# Nanobody mutations against a Rubritalea DUF4259 protein

The target was a DUF4259 domain-containing protein from Rubritalea, possibly a single domain of it.

Target sequence: MAAWGTKTFEEDTANDWIQELIDSEDAREFLSESLSIDPGYIEADQAAIVLAASETLIALLDEPRIGVPGELVDWVGDNECDDVSDLPEVALPALAKVLGKESELREIWSDSEDFDGWLENIESMREVITQMAQL

Starting nanobody sequence: QWQLVESGGGLVQAGGSLRLSCTASGFTVSDMDNGWYRQTAGNEREWVAFILPEGLAVYADSVKGRFTISRDNAKNTVYLQMNSLKPEDTAVYYCAALQLGIDGEYHWGQGTPVTVSS

Predicted starting complex, target first:
């Protein structure tokens, strides 16, 4: 996995995931599956997918955050997606898993001088998702 | 030395109710994400309910409308009220306290078995 920054789409797995979303036949189901993770150890690629799906929920239900690629912004603006207003509730335990010590992605970043930046990106995402879940 | 202790499990008839408790010692649950998970024989633990420090509660689809997670900060205790129980709810139930951020530590209880008979 190659990363060039701490934001969600500043690594390859999340960017590849955008094409899979765009090519999907049922975007709501694809998003739901992206957020569905095992309660055990989560691998870095799956964690990156959880983050990408969570950013996409924010884009669909509110507005794209800074750093969301134009390709995804265009898809959000042009697509009729089934109602995903229930998916923020699914994202919260998934994000907690990504942030916890049973997460390969956290392990990778925890040894980096950029760890605080990585945490801030996800914690700010969690704050928005939490507000959306309360609506 | 910290500890999580679950209680309240047992045998109950389908349609019945149980209230699980999870009491923490050595740390404070109000500052953490708290959750209930369950595990059937031969399967991995699955998420059931989650409550954030600010009090937002979220649930797996399979239990929505039947289960309620809550927290009593004065007793340092997290609860799972389980109503309209079904045989498929039979599992060992575990509580968890999830300290996020720099620490990232998951703390698990020992589990409390729940059996729902027809």
């Amino acid at each position: 996995m190659a990363a060039w920054g701490t934001k969600t789409f500043e690594e390859d797995t999340a960017n590849d995931w955008i094409q899979e979303l765009i090519d999907s036949e049922d975007a709501r189901e694809f998003l739901s599956e992206s957020l569905s993770i095992d309660p055990g150890y989560i691998e870095a690629d799956q964690a990156a997918i959880v983050l990408a799906a969570s950013e996409t929920l924010i884009a669909l239900l509110d507005e794209p955050r800074i750093g969301v690629p134009g390709e995804l912004v265009d898809w959000v603006g042009d697509n009729e997606c089934d109602d995903v207003s229930d998916l923020p509730e699914v994202a919260l335990p998934a994000l907690a898993k990504v942030l916890g010590k049973e997460s390969e992605l956290r392990e990778i970043w925890s040894d980096s001088e950029d760890f605080d930046g990585w945490l801030e990106n996800i914690e700010s995402m969690r704050e928005v998702i939490t507000q959306m879940a309360q609506l | 030395q910290w500890q999580l202790v679950e209680s309240g499990g047992g045998l109950v008839q389908a349609g019945g109710s149980l209230r699980l408790s999870c009491t923490a010692s050595g740390f404070t649950v109000s500052d953490m994400d708290n959750g209930w998970y369950r595990q059937t024989a031969g399967n991995e633990r699955e998420w059931v309910a989650f409550i954030l420090p600010e009090g937002l509660a979220v649930y797996a689809d399979s239990v929505k409308g039947r289960f309620t997670i809550s927290r009593d900060n004065a007793k340092n205790t997290v609860y799972l009220q389980m109503n309209s129980l079904k045989p498929e709810d039979t599992a060992v139930y575990y509580c968890a306290a999830l300290q996020l951020g720099i620490d990232g530590e998951y703390h698990w209880g020992q589990g409390t078995p729940v059996t729902v008979s027809s």

The site was mostly helical, with nonpolar target residues such as P93, A96, L99 and F115 among charged ones such as E89, R106 and R126. Target loops at D38–P39 and G100–E102 completed it. Numbering is sequential along each chain and follows no antibody scheme.

All structures and binding outcomes were computational estimates, and none was measured. Each candidate was made from, and compared with, the template: the best design up to that point.

## L to Y at position 52, G to L at position 104

The first candidate put tyrosine in place of CDR2 residue L52, which lay against target R126 and T130, and leucine in place of CDR3 residue G104, which shared a backbone hydrogen bond with target K101. The predicted loss was large, and no reliable pose emerged. Either larger side chain could have crowded the interface.

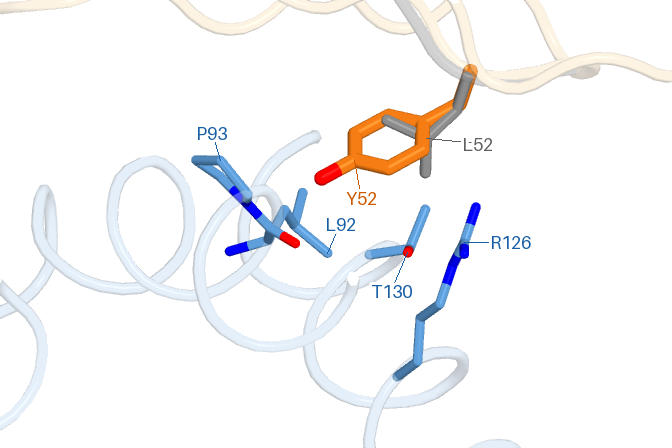
L to Y at position 52 is overlaid on the template's pose, with the old side chain gray, the new orange, and target L92, P93, R126 and T130 blue. These views use one predicted model apiece and draw its polar contacts as dashes; the discussion ignores those that don't recur across predictions.

## E to K at position 105, Y to F at position 106

In CDR3, E105, salt-bridged to target K101, became lysine, while Y106, resting on target G100, became phenylalanine. The modelled interface deteriorated sharply, leaving the binder's placement uncertain. Repulsion between the lysines was a plausible cause, though the missing hydroxyl may also have mattered.

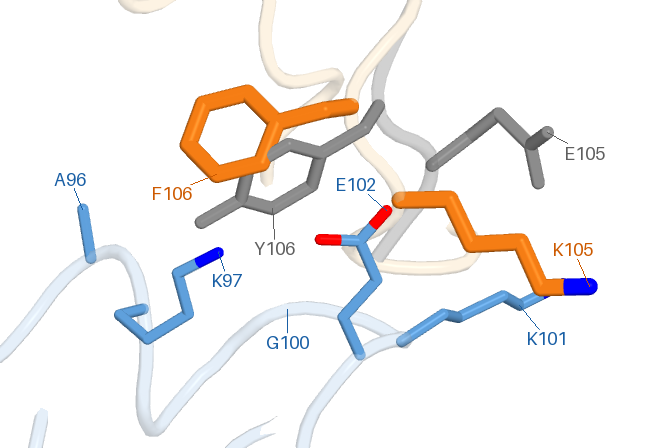
The mutations at positions 105 and 106 are overlaid on the template's pose near target G100, K101 and E102.

## F to P at position 50, L to P at position 56

Prolines replaced two CDR2 residues: F50, which covered target P93 and A96, and L56, which met target Q134. The predicted effect was strongly negative, with no dependable pose. Proline restricts the backbone and removes its amide hydrogen, so either mutation may have distorted CDR2 as well as reducing its packing.

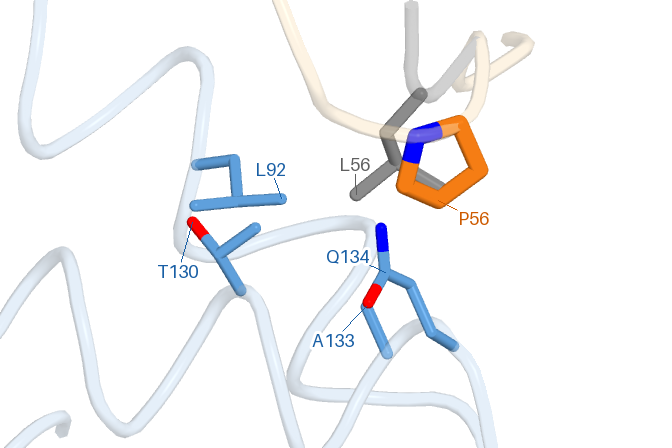
L to P at position 56 is overlaid on the template's pose near target T130, A133 and Q134.

## V to Y at position 58

V58 in CDR2, which sat against target E89, became tyrosine. A large predicted loss followed, and the complex could not be modelled with confidence. The ring probably needed more room than the target helix allowed.

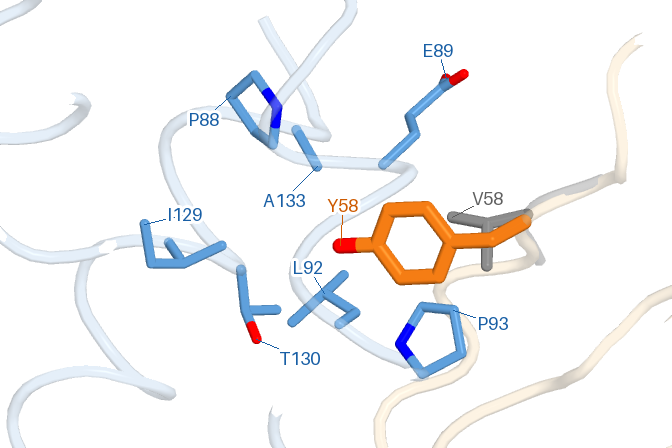
V to Y at position 58 is overlaid on the template's pose near target E89, L92 and P93.

## L to Q at position 100

Glutamine replaced CDR3 residue L100, which touched target L99 and R126. The modelled interface deteriorated greatly, and no reliable pose remained. A polar amide likely made a poor substitute for leucine's branched hydrocarbon against this patch.

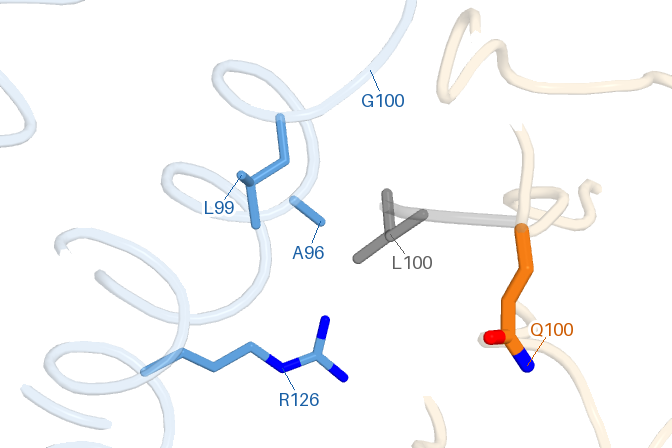
L to Q at position 100 is overlaid on the template's pose near target A96, L99 and R126.

## L to M at position 100

The same binder leucine, between target L99 and R126, next became methionine. The predicted effect was negative, though less so than with glutamine, and the pose was again uncertain. Together, these candidates suggested that leucine's shape mattered alongside its nonpolar character.

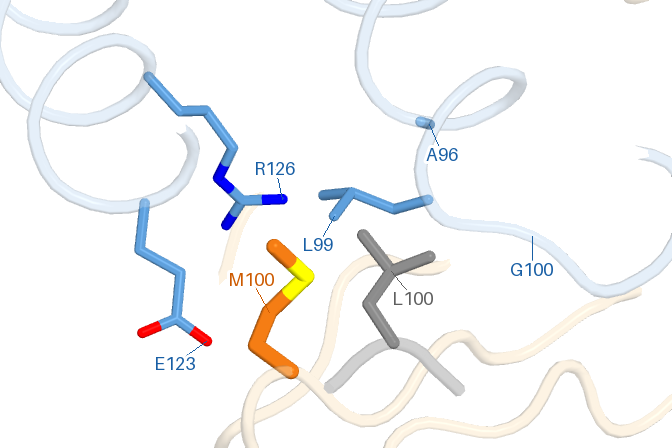
L to M at position 100 appears beside target A96, L99 and R126.

## Y to W at position 106

Binder Y106, lying on target G100, was exchanged for tryptophan. The predicted gain was large, and this candidate became the template. W106 rested against target A96, while the backbone hydrogen bond from binder D103 switched from target K101 to R106. The broader ring may have covered the small alanine better and reseated CDR3.

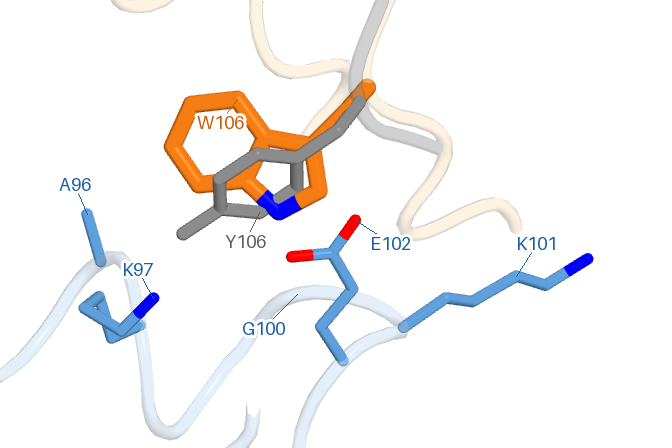
Y to W at position 106 appears beside target A96, K97 and G100.

## G to N at position 101

Asparagine replaced CDR3 residue G101, whose backbone hydrogen-bonded to target R106 and E123 in the new template. The result was a large predicted loss without a trustworthy pose. Such a close backbone approach may have depended on glycine's flexibility or its lack of a side chain.

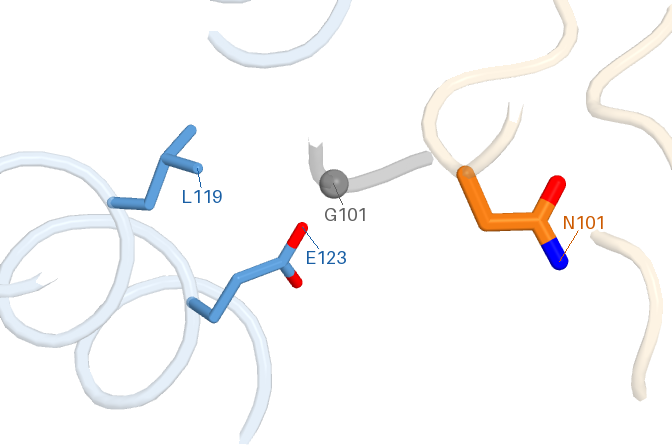
G to N at position 101 appears beside target L119 and E123.

## L to S at position 52

Binder L52, now touching target L92 as well as R126 and T130, was shortened to serine. The predicted effect was strongly negative, and the binder could not be placed reliably. Serine was probably too small and polar to fill the space between these residues.

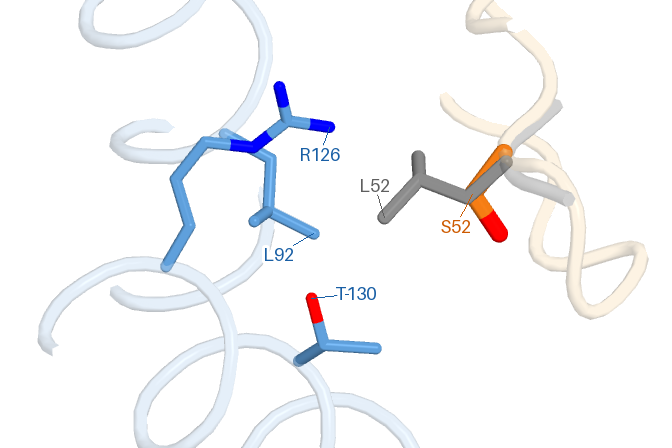
L to S at position 52 appears beside target L92, R126 and T130.

## L to Q at position 52

Glutamine then took the same leucine's place against target L92, R126 and T130. The modelled interface deteriorated, less severely than with serine. Q52 hydrogen-bonded to target T130, binder D103 regained its backbone bond to target K101, and binder W106 traded target A96 for E102. The new bonds apparently did not repay the lost nonpolar packing.

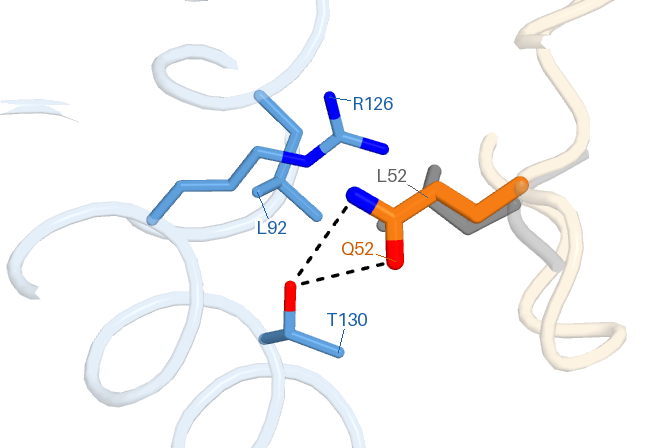
L to Q at position 52 appears beside target L92, R126 and T130.

## D to W at position 103

D103 in CDR3, bonded through its backbone to target R106, became tryptophan. This brought a predicted loss. W103 only grazed target K101 and R106, the backbone bond disappeared, and binder I102 lost contact with target F115. The bulky ring may have displaced the loop while adding little packing itself.

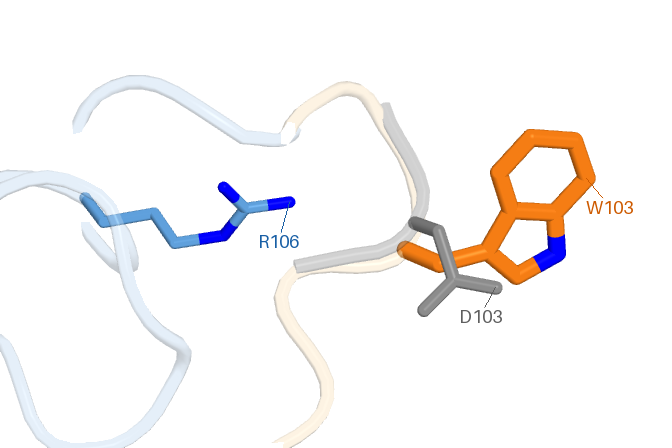
D to W at position 103 appears beside target R106.

## L to V at position 98, I to Y at position 102

In CDR3, valine replaced L98, which touched target A96. Tyrosine replaced I102, which lay against target F115 and L119 and bonded through its backbone to target R106. The modelled interface improved, and both mutations joined W106 in the template.

Y102 kept those contacts and added packing and a hydrogen bond with target D116, while V98 only brushed target A96 and G100. Binder Y37 and W106 picked up target P39 and E102 respectively, and binder D103 moved its backbone bond from target R106 to K101. Tyrosine's ring and hydroxyl plausibly suited a nonpolar patch with an acidic edge, but neither mutation was tested alone.

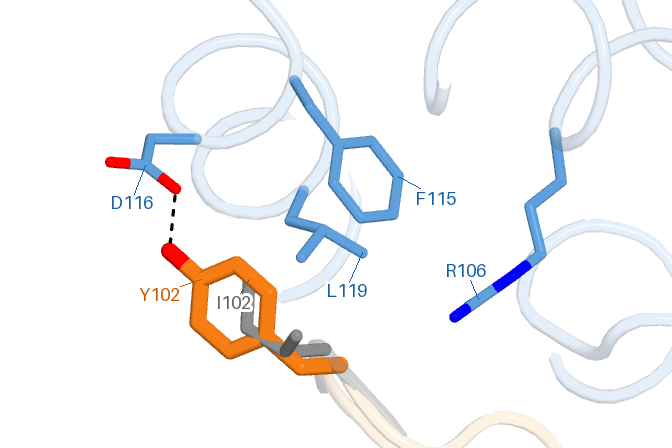
I to Y at position 102 appears beside target R106, F115, D116 and L119.

## G to N at position 104

Binder G104, paired backbone to backbone with target K101, became asparagine. The predicted loss was large. N104 preserved that bond and leaned on target R106, but binder Y102 lost target F115 and binder L52 lost target L92. Making room for a side chain here seemed to disturb packing elsewhere, consistent with the earlier candidate carrying L104.

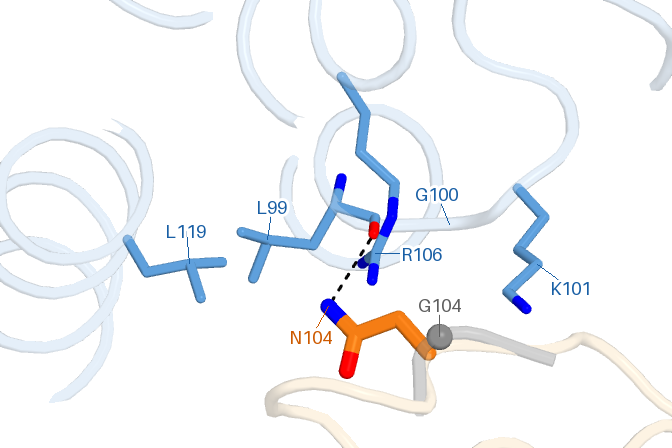
G to N at position 104 appears beside target G100, K101 and R106.

## P to V at position 53

Valine replaced CDR2 residue P53, which made only glancing contact with target R126. The predicted effect was positive, and the template took on V53. Valine scarcely reached target R126 either, so the contacts did not explain the gain.

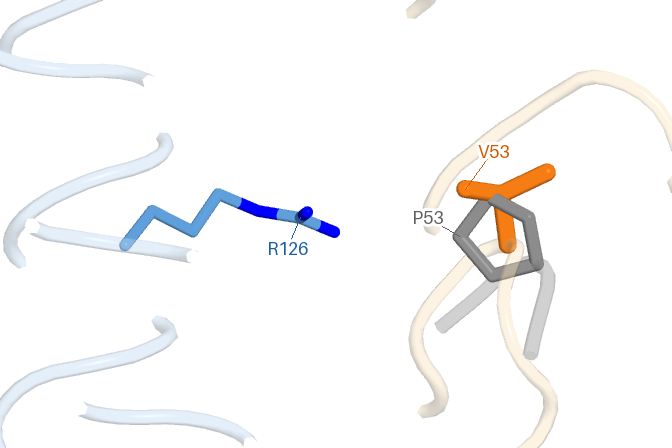
P to V at position 53 appears beside target R126.

## L to Y at position 52

Tyrosine again replaced binder L52 against target L92, R126 and T130, this time as a single mutation. The modelled interface deteriorated sharply and had no dependable pose. Alongside serine and glutamine, this pointed to a space suited to a medium-sized aliphatic side chain.

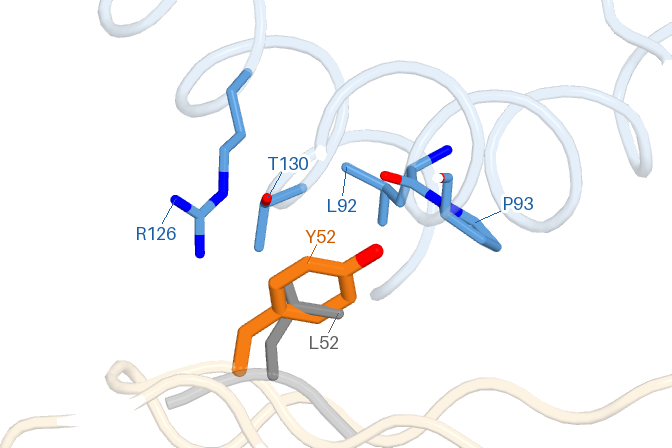
L to Y at position 52 appears beside target L92, P93, R126 and T130.

## V to N at position 58, Y to F at position 102

Binder V58, next to target E89, became asparagine. Binder Y102, which contacted target R106, F115 and L119 and hydrogen-bonded to target D116, became phenylalanine. A large predicted loss resulted, with the pose unresolved. Added polarity at position 58, removal of the hydroxyl at 102, or both could have been responsible.

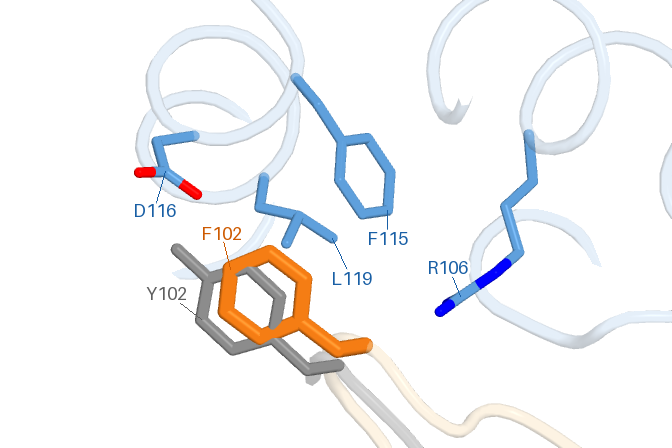
Y to F at position 102 appears beside target R106, F115, D116 and L119.

## The resulting design and the target's preferences

The best design overall was the candidate that added V53 to V98, Y102 and W106. It showed a large predicted gain over the start and a confidently modelled interface.

Final sequence: QWQLVESGGGLVQAGGSLRLSCTASGFTVSDMDNGWYRQTAGNEREWVAFILVEGLAVYADSVKGRFTISRDNAKNTVYLQMNSLKPEDTAVYYCAAVQLGYDGEWHWGQGTPVTVSS

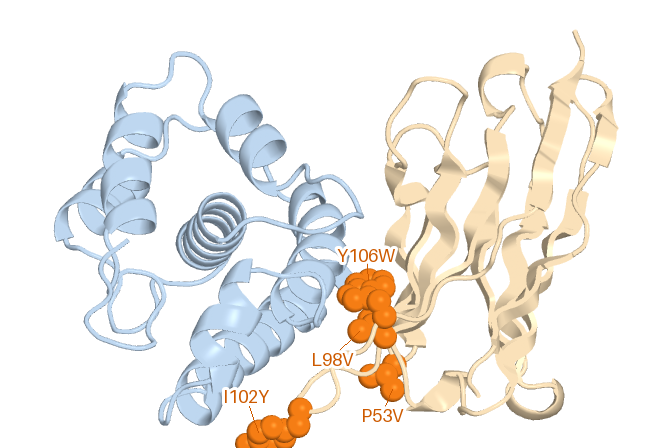
The whole complex shows the target in pale blue and the binder in pale orange, with side chains differing from the start as orange spheres.

The predictions favored branched nonpolar side chains against the helices: binder L52 on target L92, R126 and T130, binder L100 on target A96, L99 and R126, and binder V58 beside target E89. Aromatics were favored at particular places, namely tryptophan at 106, spanning target A96, K97, G100 and E102, and, in combination with V98, tyrosine at 102 by target F115, D116 and L119. Valine was preferred to proline at 53 for unclear reasons.

Other modelled contacts were never probed individually. Binder W47 and F50 covered target P93, while salt bridges joined binder D33 and E54 to target R126, binder K64 to target E89, and binder E105 to target K101. Binder E44 and D61 remained near the like charges of target D38 and D86 respectively.

The predictions also favored keeping binder G101, D103 and G104, where the CDR3 backbone bonded to target R106 and K101. They argued against replacing those glycines, adding bulky rings at 52, 58 or 103, or putting polar residues at 52 or 100. On the weaker evidence of paired mutations, they also disfavored prolines at 50 and 56 and a positive charge at 105.